Substitutions in an antibody Fv against a hemerythrin-like protein

The target was a bacterial hemerythrin-like domain-containing protein: MKKGKLQELADSSHAQSAHSVVKLLVADHDLMRTLMDEVKSQKATPAKQKLAFKELKRTVQSHVKAEESTFLTLIEHHPKFEDRALEGYEEHRVHETILSGITHVREETRQIQQMKVFCEILEHHLDEEEEYLFPRFKKYAALSTRRKIGRRFLKVRKRTDTMSKKRGAARFS

The starting antibody Fv, numbered sequentially along each chain: VH: QVQLVQSGAEVKKPGASVKVSCKASGYTYTNLQFHWVRQAPGQGLEYMGWIILHYDVTNYAQKFQGRVTMTRDTSISTVYMEVRRLRSDDTAVYYCATQYGYGDVWGQGTLVTVSS VL: DIVMTQSPSSLSASVGDRVTITCRASQNSSKRLHWYQHEPGKAPKLLIYAADKLAGGVTSRFSGSGSGTDFTLTISTLQPEDFATYYCLQKHESDATFGGGTKVDIK

Predicted complex (target, then binder):
């Protein structure tokens, strides 16, 4: 496998050919894991943990919208993937419920512990996709199909990420 | 292609500070995590910490806590790593790196020499 | 702090040999251990991530195994281009630490 994901993002022609949806999904998972490490860190201050969690929540929300509207909607009617896709949608609803509940917790120590529990639940979900769903999908779908879905995923991901940032301070440059 | 271009070599005296830049090109959005790694002459690789370009979230290895600051300027796709209160044992080649697909993309390295 | 014990620190081997390098972590890292190849004057190259997953573009004669505290990098049939220094990198929460390195020299 050759590197090419961010190359495609810089060059218009390479962007179309470089980005498999699986590579883009895994890149988001890697970003989430980095943020989860900070949330779970025994050395981080509560302020750093909360900042990391805020960005994790934004990342998860943008990722879920893009994944559901491009990848999951494509595979949800296929006999080989229907059960995994439905499970994915339901797990996303569970994640949303947990995230909402954490937002309402006022005691700092309890809130941080709930953030850590969410990270454990999310990590399991990411691991299962990477271990079972993505390899099976790669066997089923040709690279050209994965790149077509990848272009759609990236378009949605950029749009939802921009909308989230208009509520916050940071922007793409 | 994603490329990481670092600032040029520097010579500094003990007690000074150095700020190395790492400019990324060949990408259109900022879900990149940048790592800083150094190698002193005759030594192994030493991990320094990370910064996420898009989200101003950083982490420093314990050895560097309090002496290293990583910052970013998203408008020019650049991350910075600053080492303060330099000592002679900070002489090293400093690398920035990022994950890209199933492999790493590394800058060319920046030699920082600390001598009297 | 994470302490990584990488062994051996050096070894001599011939082309065609099977080479085994180990890392032991002072803390359980689950599968969060990565292996890098490094030649002087070049940037490090990722070989194995998440203990046992092959990085893109890396030949399958490299393999990794282990979880928890004990991890192994294996080169099944050593080739001339494999003479380099190998490092493990352990991640535990937000911390990351390289092992001391294993220099693989031609016999």
């Amino acid at each position: 496998m050759k590197k090419g994901k961010l190359q495609e993002l810089a060059d218009s022609s390479h962007a179309q050919s470089a980005h498999s949806v699986v590579k883009l999904l895994v890149a988001d998972h890697d970003l989430m894991r980095t943020l989860m490490d900070e949330v779970k860190s025994q050395k981080a201050t509560p302020a750093k943990q909360k900042l990391a969690f805020k960005e994790l929540k934004r990342t998860v929300q943008s990722h879920v919208k893009a994944e559901e509207s491009t990848f999951l909607t494509l595979i949800e009617h296929h006999p080989k993937f229907e059960d995994r896709a439905l499970e994915g949608y339901e797990e996303h609803r569970v994640h949303e419920t947990i995230l909402s509940g954490i937002t309402h917790v006022r005691e700092e120590t309890r809130q941080i512990q709930q953030m850590k529990v969410f990270c454990e639940i999310l990590e399991h979900h990411l691991d299962e996709e990477e271990e079972y769903l993505f390899p099976r999908f790669k066997k089923y779908a040709a690279l050209s199909t994965r790149r077509k879905i990848g272009r759609r995923f990236l378009k949605v991901r950029k749009r939802t990420d921009t909308m989230s940032k208009k509520r916050g301070a940071a922007r793409f440059s | 292609q994603v490329q990481l271009v670092q600032s040029g070599a520097e010579v500094k005296k003990p007690g000074a500070s150095v700020k190395v830049s790492c400019k990324a090109s060949g990408y259109t959005y900022t879900n990149l995590q940048f790592h800083w790694v150094r190698q002193a002459p005759g030594q192994g690789l030493e991990y320094m910490g990370w910064i996420i370009l898009h989200y101003d979230v950083t982490n420093y290895a314990q050895k560097f806590q309090g002496r290293v600051t990583m910052t970013r300027d998203t408008s020019i796709s650049t991350v910075y790593m600053e080492v303060r209160r330099l000592r002679s044992d900070d002489t090293a080649v400093y690398y920035c790196a990022t994950q890209y697909g199933y492999g790493d993309v590394w800058g060319q390295g920046t030699l920082v020499t600390v001598s009297s | 702090d994470i302490v990584m014990t990488q062994s051996p620190s050096s070894l001599s081997a011939s082309v065609g040999d099977r080479v085994t390098i180990t890392c032991r972590a002072s803390q359980n890292s689950s599968k969060r251990l990565h292996w890098y190849q490094h030649e002087p004057g070049k940037a490090p190259k990722l070989l194995i991530y998440a203990a046992d997953k092959l990085a893109g573009g890396v030949t399958s004669r490299f393999s990794g195994s282990g979880s928890g505290t004990d991890f192994t990098l294996t080169i099944s049939t050593l080739q001339p281009e494999d003479f380099a220094t190998y490092y493990c990198l352990q991640k535990h929460e937000s911390d990351a630490t390289f092992g001391g390195g294993t220099k693989v020299d031609i016999k």

Every structure and outcome here was predicted, and none was measured.

1. The first mutant combined heavy-chain G26F, T30L, Y55L and Y100W. Y55 had rested against target L31, L35 and E55 and hydrogen-bonded to T59, while the other three made little or no contact. The mutant was predicted to associate less readily than the starting design, which remained the baseline. It could not be placed reliably on the target, so contacts offered no explanation.

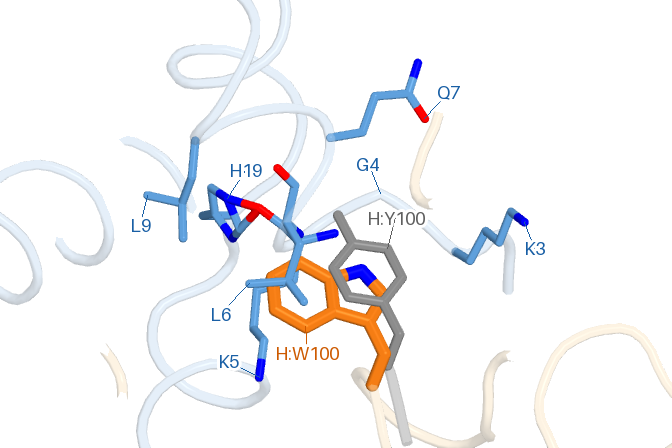
Heavy-chain Y100W overlaid on the earlier pose, with the old side chain gray, the new one orange and target residues, including K5, L6 and H19, blue. Dashes in these pictures mark polar contacts in a single prediction; some don't hold up in repeat predictions, and the text doesn't count them.

2. Heavy-chain V57L and Y100Q replaced a CDR-H2 valine lying against target L35 and a CDR-H3 tyrosine grazing target H19. The pair was modelled as strongly affinity-enhancing and became the baseline. The longer L57 reached target L51, A52 and E55, and Q100 met target K23. Either could have improved the fit.

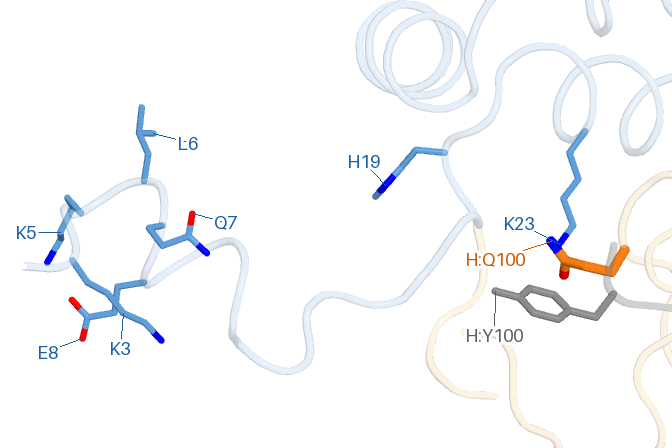
Heavy-chain Y100Q near target K5, L6, H19 and K23.

3. Heavy-chain Y55R replaced the ring that contacted target L31, E55 and T59. It seemed binding-neutral in the prediction and was not kept. The pose shifted, and arginine formed salt bridges with target E55 and D161 but sat near target R58, whose positive charge may have cancelled the benefit.

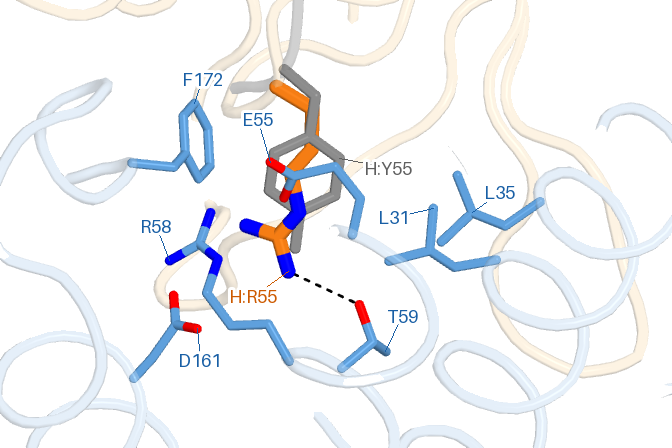
Heavy-chain Y55R among target E55, R58, T59 and D161.

4. Heavy-chain Y55S shrank that same tyrosine, while light-chain R32K changed a residue salt-bridged to target D37. According to the prediction, this mutant held the target better, and it became the baseline. S55 touched only target E55, K32 kept the bridge despite nearby target K40, and light-chain K31 gained a bridge to target D127. The tyrosine's hydrogen bond was apparently dispensable.

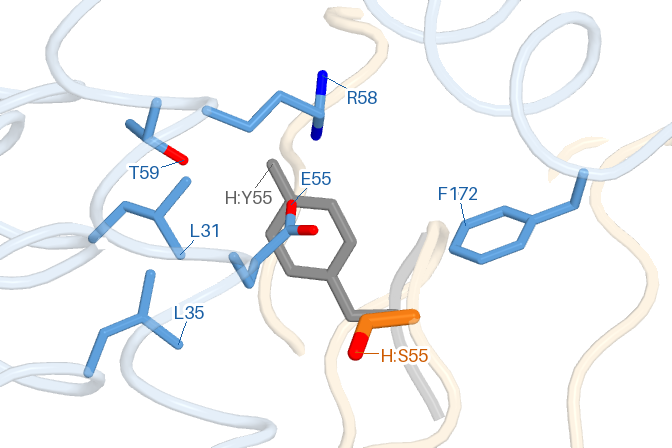
Heavy-chain Y55S near target L31, E55 and T59.

5. Heavy-chain Y27I and G101E changed a tyrosine with no lasting contact and a CDR-H3 glycine skimming target K23, V26, A27 and D30. Predicted affinity turned out lower, so both were dropped. I27 stayed out of contact, E101 grazed target D30, and heavy-chain Q33 lost its hydrogen bond to that residue's backbone. Bringing two acids together may have been unfavorable.

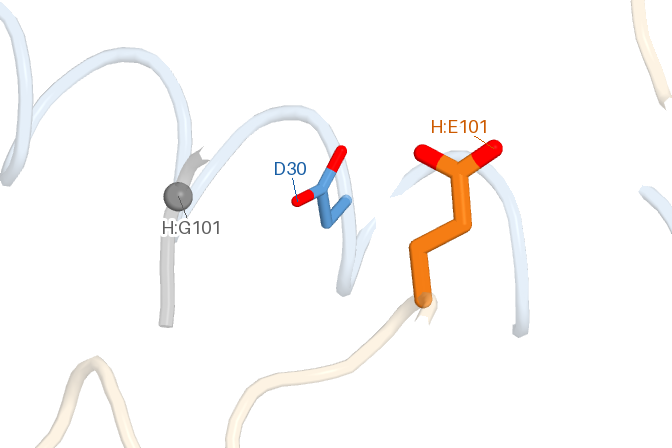
Heavy-chain G101E beside target D30, with the old binder overlaid on the new pose.

6. Light-chain E93N changed a CDR-L3 glutamate that lay against target S41 and hydrogen-bonded to the backbone of Q42. The mutant was expected to associate more readily and became the baseline. N93 only brushed that loop, but heavy-chain Y29 gained contact with target D28 and a hydrogen bond to target R157, so the benefit may have been indirect.

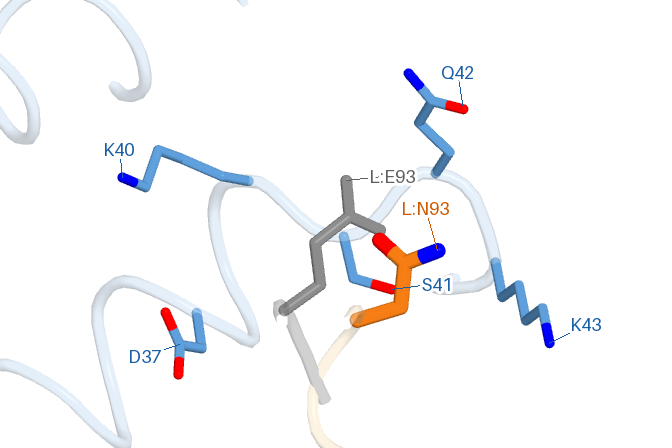
Light-chain E93N beside target S41, Q42 and K43.

7. Heavy-chain Q100F replaced a glutamine by then only lightly touching target K23 and A27. The substitution was computed to be affinity-neutral and was set aside. The ring settled against target H19, K23 and A27, but heavy-chain Y29 let go of target R157, perhaps offsetting the added packing.

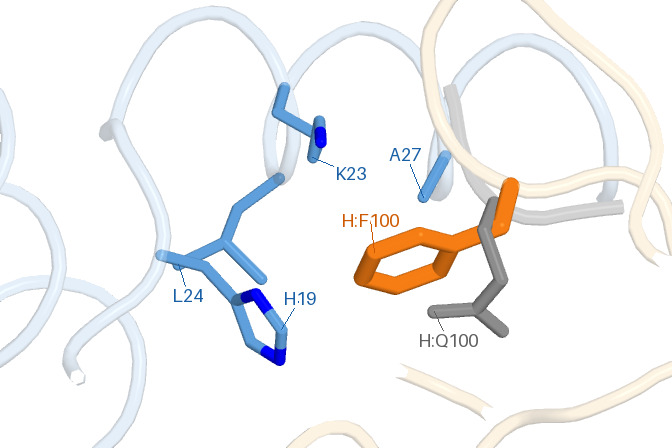
Heavy-chain Q100F with target H19, K23, L24 and A27.

8. Heavy-chain Y102A removed a CDR-H3 ring that covered target V22 and V26. It seemed to hurt predicted binding and was discarded. Alanine scarcely reached target V26, suggesting that this hydrophobic patch of helix needed a larger side chain to bury it.

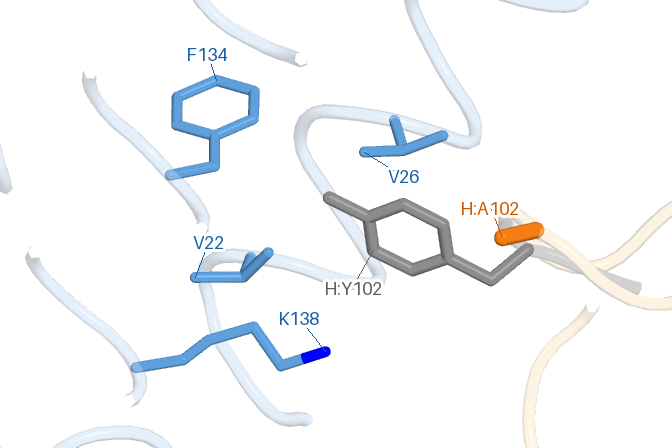
Heavy-chain Y102A opposite target V22 and V26.

9. Heavy-chain I52Y, L57A and G101P came with light-chain N93K. I52 had contacted target L31 and L35, L57 had contacted target L51, A52 and E55, and the others made glancing contacts. The prediction made this mutant far worse at holding the target, and the baseline stood. No dependable pose emerged, leaving crowding at position 52 or a proline-constrained loop as guesses.

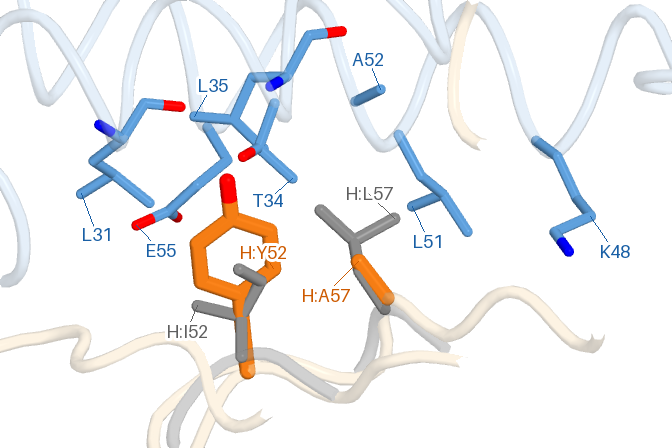
Heavy-chain L57A and I52Y overlaid on the earlier pose, near target L31, L35 and L51.

10. Heavy-chain W50L replaced a CDR-H2 tryptophan spanning target T34 and E38. Computed affinity came out lower, so tryptophan stayed. Leucine reached only T34, and contacts rearranged elsewhere. The broad ring probably covered this turn of helix more fully.

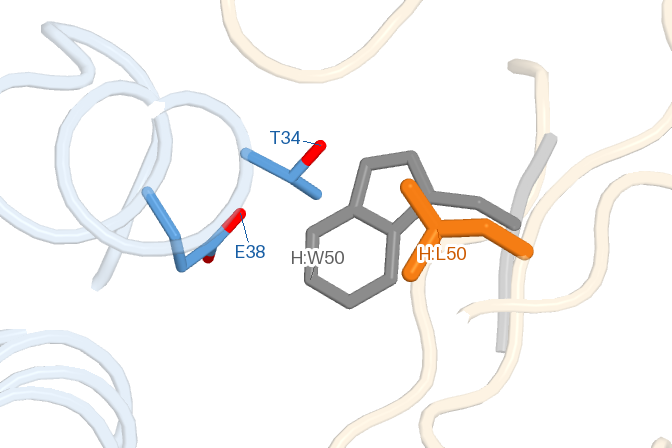
Heavy-chain W50L beside target T34 and E38.

11. Heavy-chain S55R, L57V and Q100Y joined light-chain N93G. S55 and L57 had both leaned on target E55, while Q100 and N93 touched the target lightly. The mutant was predicted to associate far less readily and was dropped. R55 bridged to target E55 but approached positive R58 and R157, V57 lost target L51 and A52, and Y100 and G93 hydrogen-bonded to target H19 and D37, respectively. Repulsion may have contributed, though no substitution could be singled out.

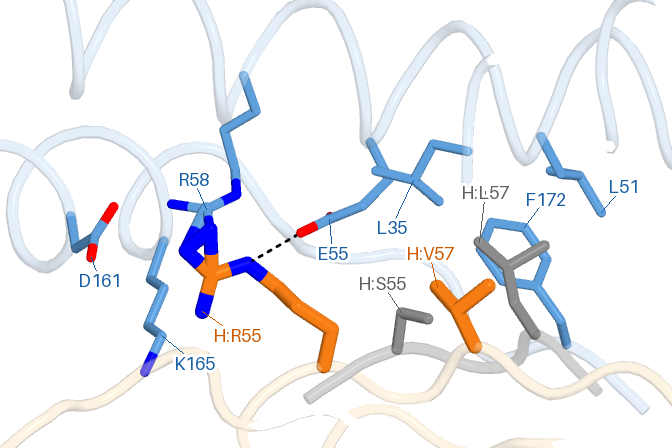
Heavy-chain S55R and L57V near target L51, E55 and R58.

12. Heavy-chain Q99S and light-chain K31H changed a glutamine resting on target D30 and the lysine paired with target D127. Together they were modelled as affinity-reducing and were not kept. In a shifted pose, S99 hydrogen-bonded to target D30, while H31 merely grazed target E123. Histidine is mostly uncharged, so the lost salt bridge was a plausible cause.

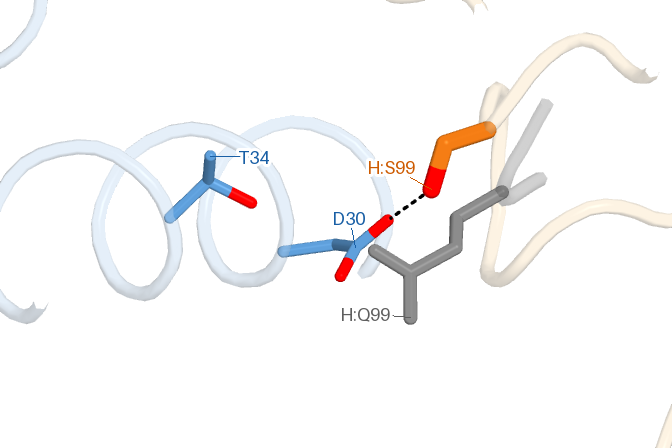
Heavy-chain Q99S near target D30 and T34.

13. Heavy-chain Q33F replaced a CDR-H1 glutamine that touched target L31 and hydrogen-bonded to target T34 and the D30 backbone. It appeared to hurt predicted binding badly, and glutamine stayed. Phenylalanine lay against target D30 and L31 but could make neither bond, which likely explained the loss. Heavy-chain N59 also lost its hydrogen bond to target E38.

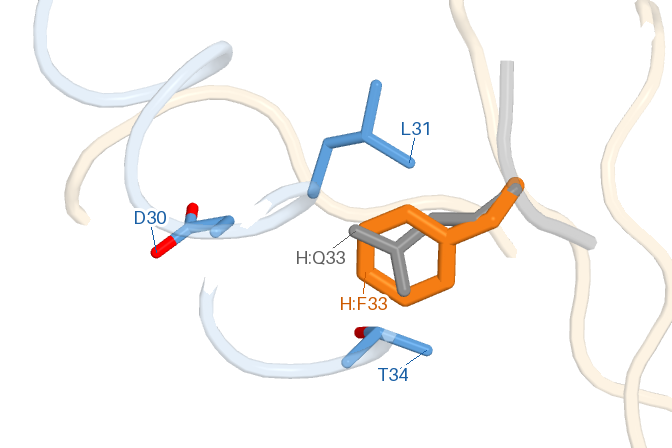
Heavy-chain Q33F with target D30, L31 and T34.

14. Heavy-chain L57V shortened the leucine lying on target L51, A52 and E55. By the prediction, the mutant held the target no better or worse, and leucine stayed. Valine kept those partners and added target L35. This hinted that Y100Q had mattered more in the second mutant, although the surrounding sequence had since changed.

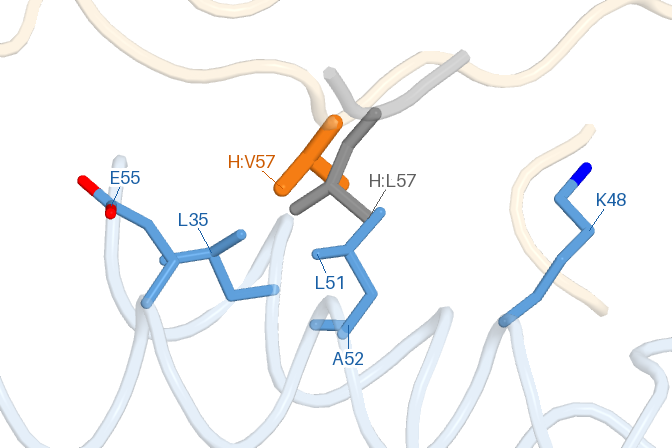
Heavy-chain L57V among target L35, L51, A52 and E55.

15. Heavy-chain H54N, D56G and Q100F came with light-chain D52S. H54 had skimmed target E55, R58 and K165, Q100 had skimmed target K23 and A27, and neither aspartate made lasting contact. Predicted affinity turned out higher, and all four entered the baseline. Only F100 engaged the target, at H19, L24 and A27. Since Q100F alone had been neutral, the others probably contributed, perhaps through loop shape or reduced negative charge.

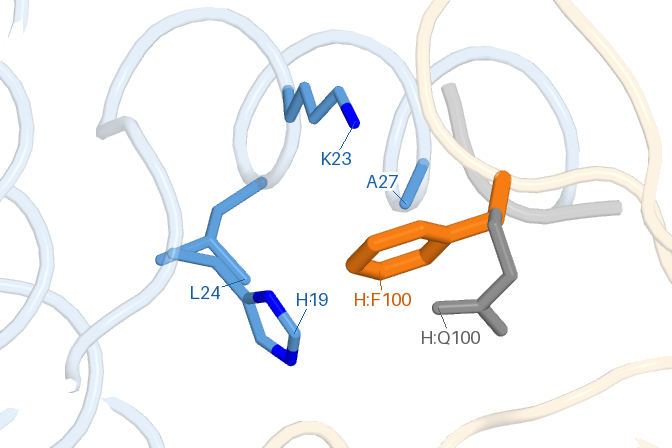
Heavy-chain Q100F near target H19, K23, L24 and A27.

16. Heavy-chain Q99F changed a CDR-H3 glutamine that now just brushed target D30 and T34. The mutant was expected to associate less readily and was discarded. The ring pressed against target D30, possibly shielding the acid from water without offering a polar partner.

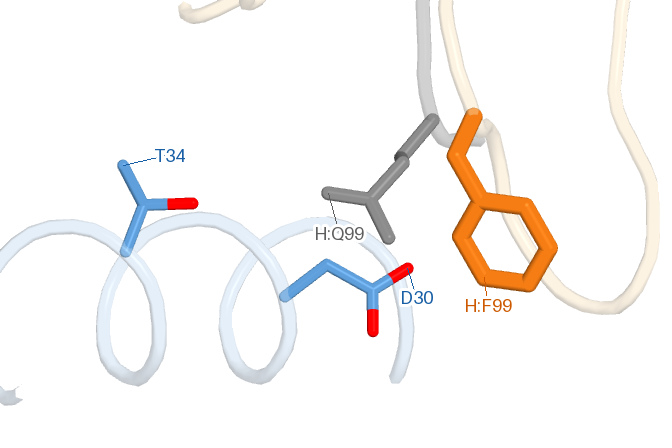
Heavy-chain Q99F beside target D30 and T34.

17. Heavy-chain W50Q and S55I changed residues resting on target T34 and E55, respectively. The pair was computed to be affinity-neutral, so the baseline remained. Q50 hardly reached target T34, I55 kept target E55, and CDR-H1 contacts rearranged. Glutamine may have been tolerated where leucine was not, or the other changes may have compensated.

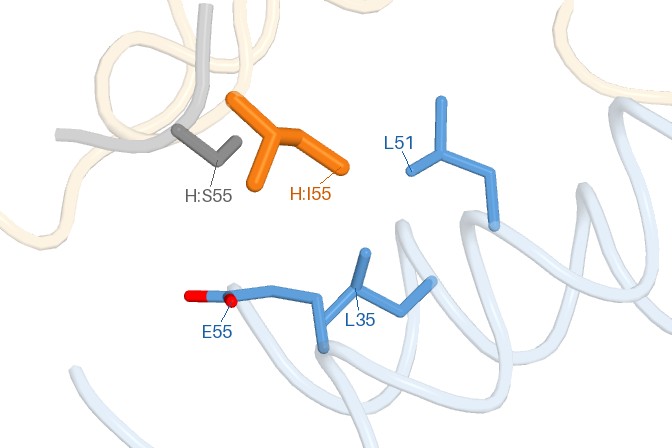
Heavy-chain S55I near target L35, L51 and E55.

The best design was mutant 15, predicted to bind far better than the start. It carried heavy-chain H54N, Y55S, D56G, V57L and Y100F with light-chain R32K, D52S and E93N: VH: QVQLVQSGAEVKKPGASVKVSCKASGYTYTNLQFHWVRQAPGQGLEYMGWIILNSGLTNYAQKFQGRVTMTRDTSISTVYMEVRRLRSDDTAVYYCATQFGYGDVWGQGTLVTVSS VL: DIVMTQSPSSLSASVGDRVTITCRASQNSSKKLHWYQHEPGKAPKLLIYAASKLAGGVTSRFSGSGSGTDFTLTISTLQPEDFATYYCLQKHNSDATFGGGTKVDIK

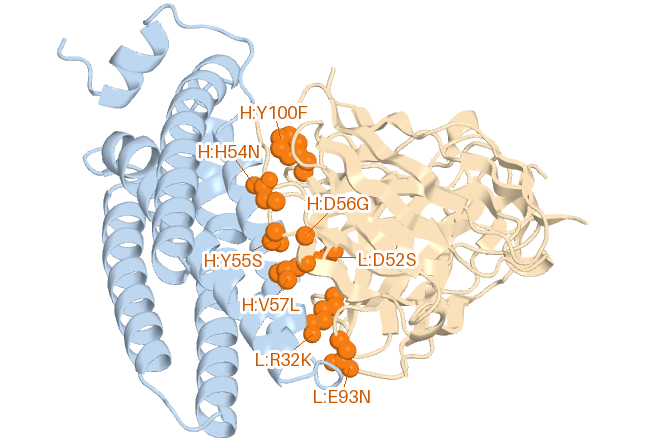
The final complex, with the target pale blue, the binder pale orange and side chains that differ from the start as orange spheres.

The predictions favored a binder that met the target's helices with both hydrogen bonds and broad side chains. Single substitutions gave the clearest support to heavy-chain Q33 bonding to target T34 and the D30 backbone, heavy-chain Y102 covering target V22 and V26, and asparagine over glutamate at light-chain 93. Heavy-chain W50 on target T34 was preferred to leucine. Heavy-chain I52 on target L31 and L35, heavy-chain Y29 around target D28 and light-chain K31 opposite target D127 also carried the modelled interface, though none was tested alone.

There was more freedom at heavy-chain 57, which accepted leucine or valine, at 100, which accepted glutamine or phenylalanine, and at 55, where serine sufficed. The predictions disfavored phenylalanine in place of the heavy-chain glutamines beside target D30 and, less certainly, an acid at heavy-chain 101. They also gave no reward for a new salt bridge from heavy-chain 55 that placed arginine beside target R58.